# Fitting an antibody to ribosomal protein L7A

On large subunit ribosomal protein L7A from Bacillales, a helix and a neighboring strand display hydrophobic side chains among charged ones. An antibody Fv must cover the nonpolar surface while compensating any polar groups it cuts off from water. All structures and binding outcomes here are computational predictions, not assay results.

Target: MSYEKVAQANQSIIIGAKQVIKSIKHGDALEVVVAENAERRITDKVLKAANDYDVPITFVESMKKLGEASGIDVGAAAVAINK

Starting Fv: VH: EVQLVQSGAEVKKPGASVKVSCKASGYTFTDYWMHWVRQAPGQGLEWIGGIRPDEGVPYYRRKFQGRVTMTADTSTSTVYMELSSLRSEDTAVYYCARIPFWILKSGSENRYWGQGTLVTVSS VL: DVQVTQSPSSLSASVGDRVTITCRSSQSLLISGGRYALSWYLHKPGKAPQLLIYDASNRASGVPDRFSGSGSGTDFTLTISSLQPEDFATYYCLQNLRIPLTFGQGTKVEIK

Modelled complex:
Amino acid sequence: MSYEKVAQANQSIIIGAKQVIKSIKHGDALEVVVAENAERRITDKVLKAANDYDVPITFVESMKKLGEASGIDVGAAAVAINK
Amino acid sequence: EVQLVQSGAEVKKPGASVKVSCKASGYTFTDYWMHWVRQAPGQGLEWIGGIRPDEGVPYYRRKFQGRVTMTADTSTSTVYMELSSLRSEDTAVYYCARIPFWILKSGSENRYWGQGTLVTVSS
Amino acid sequence: DVQVTQSPSSLSASVGDRVTITCRSSQSLLISGGRYALSWYLHKPGKAPQLLIYDASNRASGVPDRFSGSGSGTDFTLTISSLQPEDFATYYCLQNLRIPLTFGQGTKVEIK
Repeated sequence: MSYEKVAQANQSIIIGAKQVIKSIKHGDALEVVVAENAERRITDKVLKAANDYDVPITFVESMKKLGEASGIDVGAAAVAINK
Repeated sequence: EVQLVQSGAEVKKPGASVKVSCKASGYTFTDYWMHWVRQAPGQGLEWIGGIRPDEGVPYYRRKFQGRVTMTADTSTSTVYMELSSLRSEDTAVYYCARIPFWILKSGSENRYWGQGTLVTVSS
Repeated sequence: DVQVTQSPSSLSASVGDRVTITCRSSQSLLISGGRYALSWYLHKPGKAPQLLIYDASNRASGVPDRFSGSGSGTDFTLTISSLQPEDFATYYCLQNLRIPLTFGQGTKVEIK
């Protein structure tokens, strides 16, 4: 799973760690993308939620690139691709 | 020189637990995920889960969720995997391995594996 | 989860033969610009798995030139151009794009 999949899924994207966790817990998230250079306290919560709810995680290197792929002007720590 | 050195072989009875250690040296321990992979006799390689040592937050394959615990001790550069409620089908060689999710740099070949720990579960 | 499926499950070959093993992923393993999160391992009983190929086509340090990898998207191939006696082993592909990480079922190569 890469930045390109995030860019192509634009209508089904949830951006931001809190929103991603909510999407995971509601059973809406098909998969989650997490930036490795994001603050670890934030991404740990996403990682735990994804593991608890059996949602696959893809790691990417850069918040900046993940934000760009998601269509926003700022970095993103996590993005969910919803059903 | 990167090395992953695992604890010795274990013989256990069904229902017991086993805790396998993996001591890392030769690199910055907290920079890389540590993974656990096993192979039962006559079976293929099976990923169990992984942990990023600096946070100590693991991700377990669903099959093992509830029976496996992975922890890391950054002061000794050691990861542990504990598997509980052992069954005969848990008899396997258990490996720790440094495997990146993707390769960011030339030269980080992510081919470091521990020597393996045989865990035998028998009545 | 990403499924990876190897073919064949076993094969017998003679020293000097060209051997081809395939791996198919249920989803694209594309990372960026022609790089794919697909690795090939050699595994012998009693030894740790040995990395042969990473990023689908890059030979790991110290791996003989007879080993090569190719493929893109979901379809990948490991080729041994001239099989040697020490190549008797089981070969695995691994997707390392996302967790859960998944290995192929393995291909046992037997030397006749």

Numbering runs sequentially along each chain, without an antibody scheme. Each trial alters the working design, the best so far, and is compared with it.

## Trial 1: light-chain I99L

Light-chain I99, in CDR-L3, rests against target I57 and F59 and makes a backbone hydrogen bond with I57. Leucine ranks higher and is carried forward. It keeps the bond but loses the packing, and light-chain P100 leaves target P56. Heavy-chain I103 now meets target E36, F59 and V60, so the benefit may come from a wider adjustment.

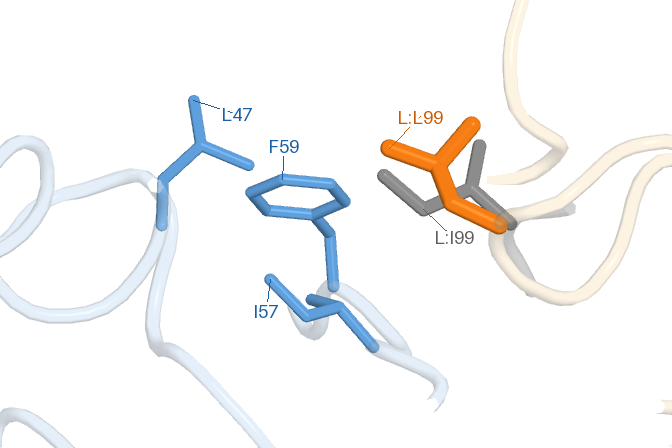
Light-chain I99L, with the old side chain gray, the new one orange, and target L47, I57 and F59 blue. Dashes in these pictures mark polar contacts in a single prediction; the discussion ignores those that don't recur across predictions.

## Trial 2: light-chain L99V

Light-chain L99 pairs its backbone with that of target I57. Valine ranks far lower, and leucine stays. No reliable binding mode emerges. Valine, like isoleucine, branches close to the backbone, which may suit this pairing less well.

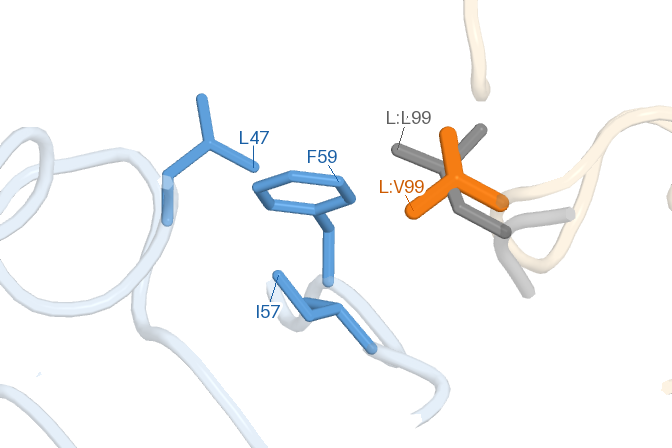
Light-chain L99V beside target L47, I57 and F59.

## Trial 3: heavy-chain Y59T

In CDR-H2, heavy-chain Y59 lies against target L47, A50, N51 and I57 and hydrogen-bonds to the V55 backbone. Threonine is expected to reduce affinity greatly and is dropped. The complex is uncertain, but threonine is probably too short to span helix and strand.

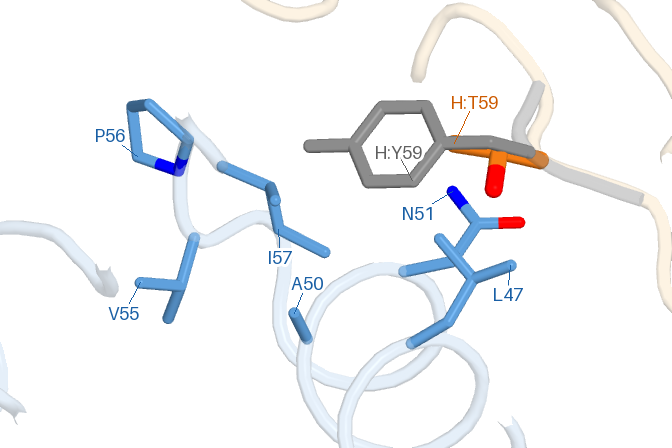
Heavy-chain Y59T overlaid on the earlier pose, with target L47, N51, V55 and I57.

## Trial 4: heavy-chain I103D

Heavy-chain I103, in CDR-H3, touches target E36, F59 and V60. Aspartate ranks higher and joins the working design. It has no persistent partner, so contacts do not explain the gain.

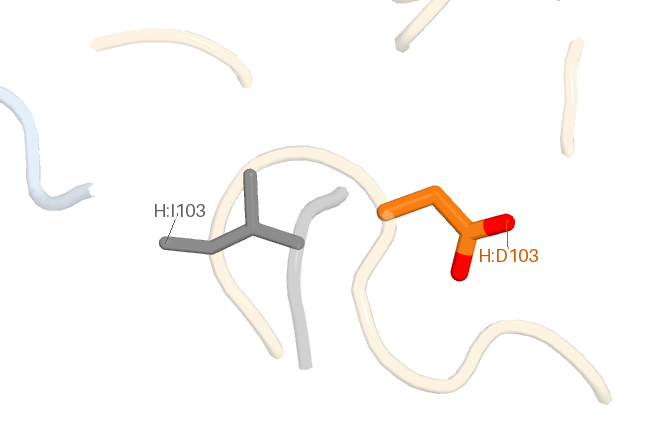
Heavy-chain I103D, with the old binder overlaid on the new pose and no target residue near enough to draw.

## Trial 5: light-chain I31G

Light-chain I31, in CDR-L1, only grazes target M1. Glycine ranks about the same and is not adopted. It also brushes M1, while hydrogen bonds from heavy-chain W102 to target F59 and light-chain L97 to target T58 disappear, apparently at little net cost.

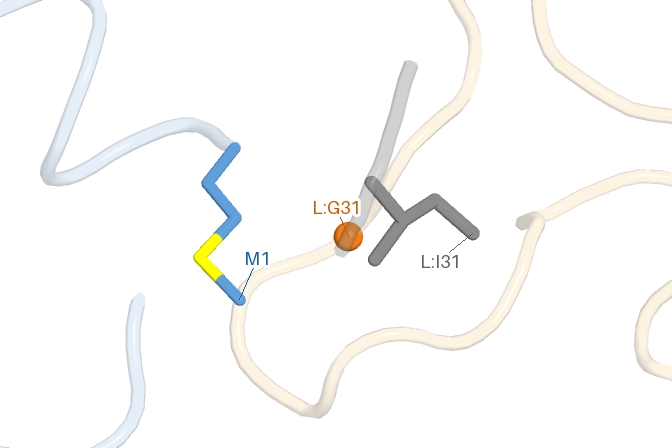
Light-chain I31G near target M1.

## Trial 6: heavy-chain L104I

Heavy-chain L104, in CDR-H3, has no stable target contact in the working design. With isoleucine the ranking hardly moves, so leucine remains. The new side chain reaches target E61, a contact that seems to add little.

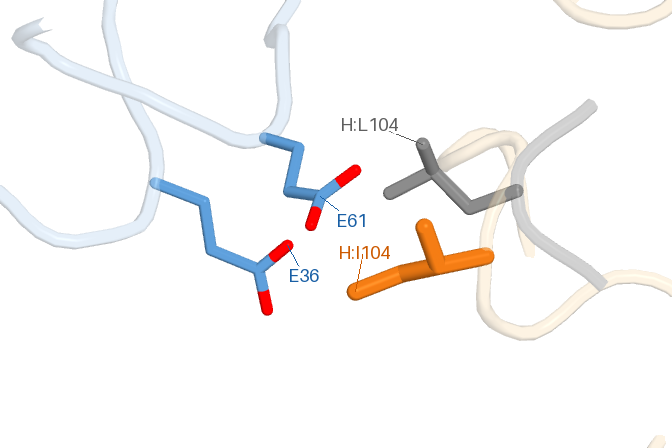
Heavy-chain L104I with target E36 and E61.

## Trial 7: heavy-chain R52D

Heavy-chain R52, in CDR-H2, forms a salt bridge with target E36 and lies against target R40 despite their like charges. Aspartate ranks far lower and is set aside. The antibody cannot be placed with confidence; plausibly, reversing the charge turns attraction to E36 into repulsion.

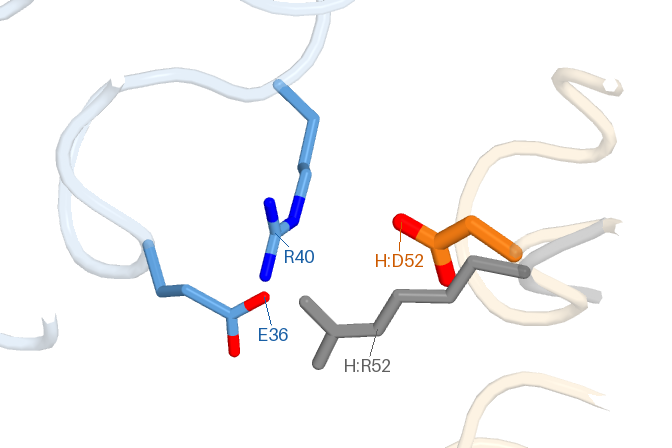
Heavy-chain R52D overlaid on the earlier pose, with target E36 and R40.

## Trial 8: heavy-chain Y59L

Heavy-chain Y59 reaches from the target helix to I57 and the V55 backbone. Leucine is expected to reduce affinity sharply, so tyrosine stays. It retains target L47 and N51 but loses A50, I57 and the hydrogen bond, suggesting that hydrophobicity alone cannot replace the ring and hydroxyl.

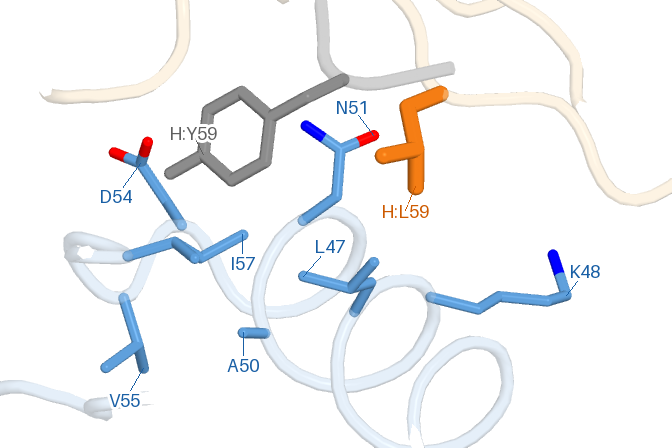
Heavy-chain Y59L among target L47, A50, N51, V55 and I57.

## Trial 9: heavy-chain R52L

This substitution removes the charge of heavy-chain R52, which pairs with target E36 beside R40. The variant ranks far lower and is discarded. It has no dependable modelled pose. Since both leucine and aspartate remove the like-charge pairing with R40, arginine's reach and salt bridge probably outweigh that repulsion.

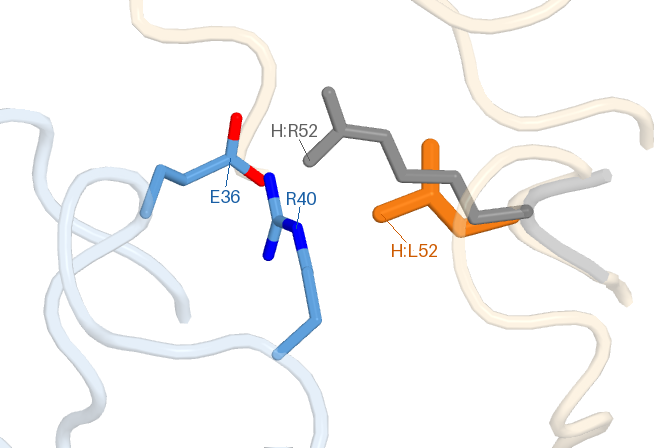
Heavy-chain R52L overlaid on the earlier pose, with target E36 and R40.

## Trial 10: light-chain R98D

Light-chain R98, in CDR-L3, forms a salt bridge with target E31, touches T58 and sits near the positive K5. Aspartate ranks far lower and is not kept. Its placement is unresolved, though repulsion from target E31 is a possible cause.

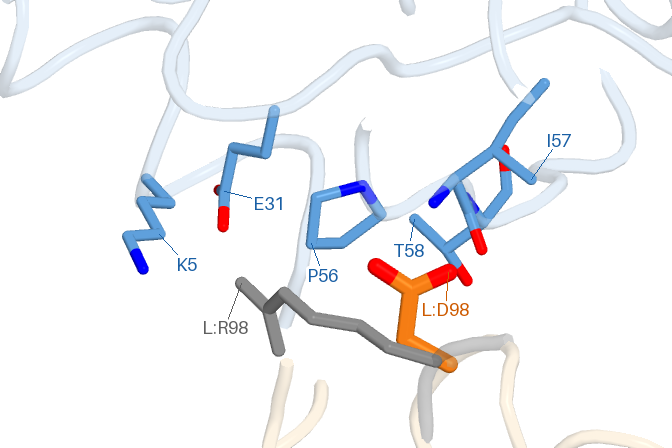
Light-chain R98D overlaid on the earlier pose, with target K5, E31 and T58.

## Trial 11: light-chain R98T

Threonine replaces the same arginine, which lies among target K5, E31 and T58. This is expected to enhance affinity and is carried forward. Light-chain T98 packs against target P56 and hydrogen-bonds to T58, while light-chain L97 trades its hydrogen bond to T58 for packing. A small, neutral, polar group may fit the strand without repelling either nearby charge.

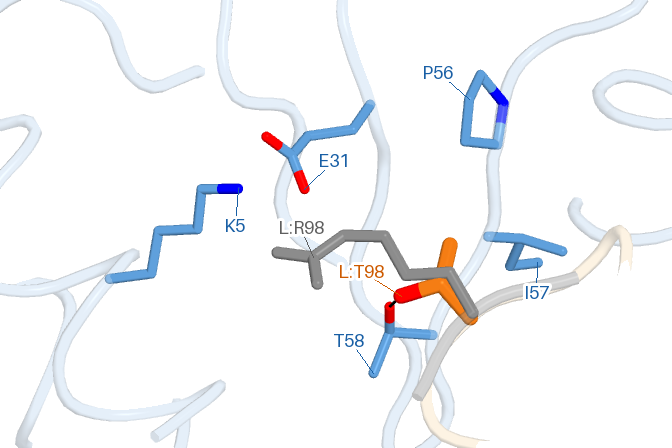
Light-chain R98T with target K5, E31, P56 and T58.

## Trial 12: light-chain I31V

Light-chain I31 makes glancing contact with target M1. Valine leaves the ranking essentially unchanged, and isoleucine stays. Valine skims target S2, and light-chain L30 loses its packing against M1. As with glycine, the position appears peripheral.

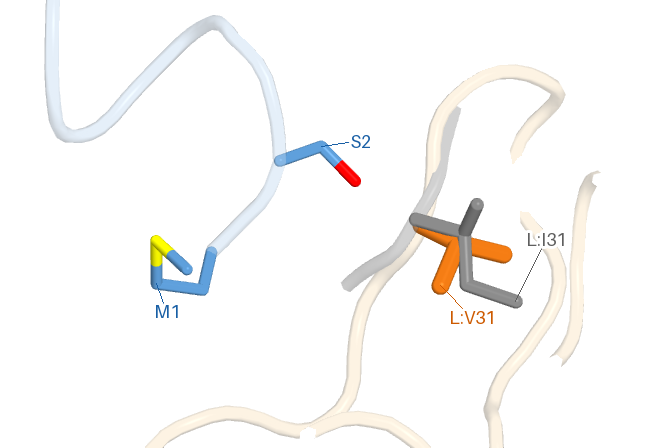
Light-chain I31V near target M1 and S2.

## Trial 13: heavy-chain W102G

Heavy-chain W102, in CDR-H3, covers target F59, V60 and E61 and hydrogen-bonds to the F59 backbone. Glycine ranks higher and enters the working design. It scarcely reaches F59, but heavy-chain D103 now packs against target S2 and hydrogen-bonds to its side chain and backbone. Less bulk or more flexibility may let the loop settle differently.

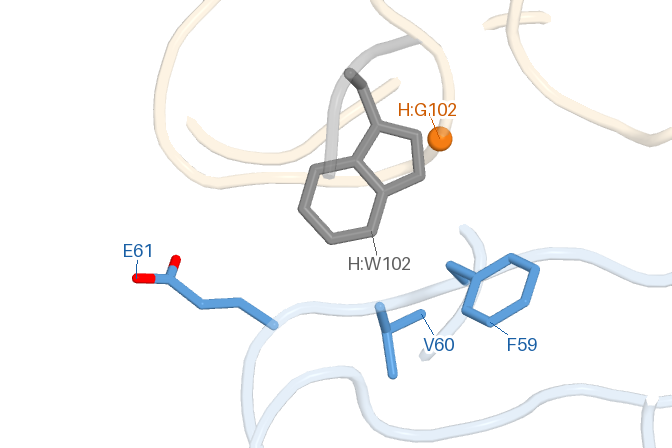
Heavy-chain W102G beside target F59, V60 and E61.

## Trial 14: heavy-chain D103L

Heavy-chain D103 now hydrogen-bonds to target S2, touches V60 and pairs backbones with F59. Leucine ranks lower, so aspartate is retained. Leucine contacts target V60 and E61 without those bonds, and heavy-chain K105 loses E61. Aspartate outranks isoleucine too, suggesting a preference for polarity here.

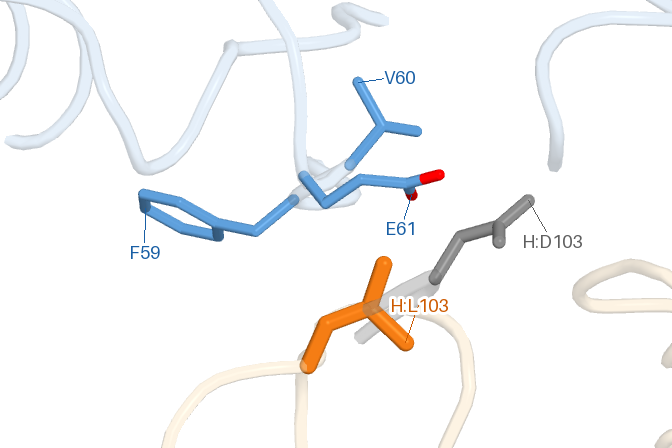
Heavy-chain D103L, with the old binder overlaid on the new pose beside target F59, V60 and E61.

## Trial 15: heavy-chain Y59S

Serine replaces heavy-chain Y59, which contacts target L47, A50, N51, V55 and I57. The variant ranks far lower and is dropped. Serine finds no lasting partner, the antibody shifts, and heavy-chain R52 loses its bonds to target T43 and D44. As with threonine, a hydroxyl without the ring's reach seems insufficient.

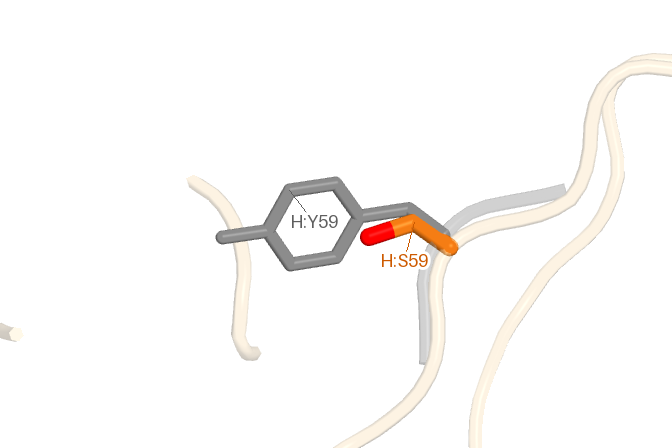
Heavy-chain Y59S, with the old binder overlaid on the new pose and no target residue near enough to draw.

## Trial 16: heavy-chain D54L

In CDR-H2, heavy-chain D54 forms a salt bridge with target R40 but sits near the negative target D44. Leucine ranks about level and is not adopted. It makes no consistent contact, so the lost attraction and relieved repulsion may cancel.

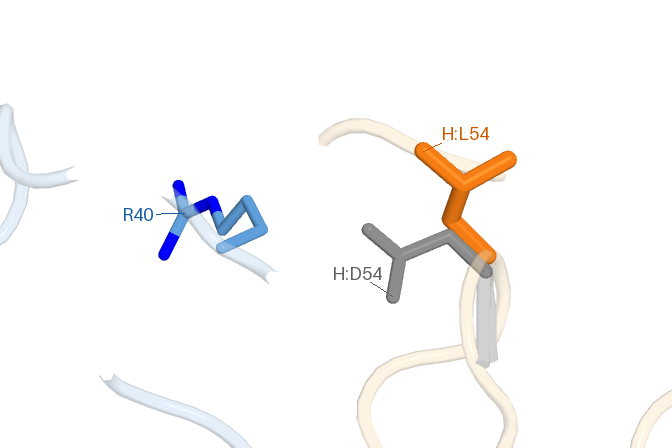
Heavy-chain D54L near target R40.

## Trial 17: heavy-chain P58Y

Heavy-chain P58, in CDR-H2, hydrogen-bonds through its backbone to target N51. Tyrosine is expected to leave affinity much the same, and proline stays. The new ring rests on N51, while heavy-chain R52 loses its bond to target T43 and heavy-chain E55 leaves the like-charged target D44. These changes may offset one another.

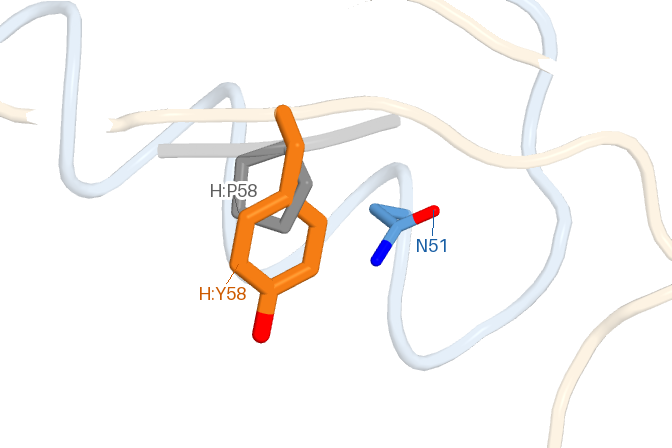
Heavy-chain P58Y beside target N51.

## Heavy-chain W102G + I103D with light-chain R98T + I99L

The best design overall is the one from trial 13. It ranks far higher than the start, and its interface is predicted with confidence.

Final Fv: VH: EVQLVQSGAEVKKPGASVKVSCKASGYTFTDYWMHWVRQAPGQGLEWIGGIRPDEGVPYYRRKFQGRVTMTADTSTSTVYMELSSLRSEDTAVYYCARIPFGDLKSGSENRYWGQGTLVTVSS VL: DVQVTQSPSSLSASVGDRVTITCRSSQSLLISGGRYALSWYLHKPGKAPQLLIYDASNRASGVPDRFSGSGSGTDFTLTISSLQPEDFATYYCLQNLTLPLTFGQGTKVEIK

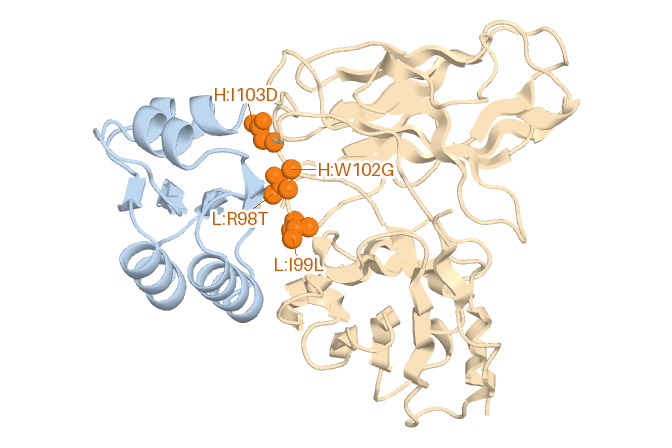
The final complex, with the target pale blue, the binder pale orange and side chains that differ from the start as orange spheres.

## What the predictions favor

Along the target helix, the predictions favor tyrosine at heavy-chain 59, spanning target L47 to I57 and bonding to the V55 backbone. They also favor arginine at heavy-chain 52, which in the final model pairs with target E36 and D44. Heavy-chain W33 and F101 cover target F59, though neither is varied.

Along the strand, the preference is for a small, neutral hydrogen-bonding residue, threonine, at light-chain 98 and for leucine at light-chain 99. CDR-H3 does best with glycine at heavy-chain 102 and aspartate at 103, which engages target S2 and F59. Light-chain 31 and heavy-chain 54, 58 and 104 tolerate the substitutions tried.

The predictions argue against small or aliphatic residues at heavy-chain 59, loss of the positive side chain at heavy-chain 52, and aliphatic residues at heavy-chain 103. They also disfavor an acid at light-chain 98 and beta-branching at light-chain 99.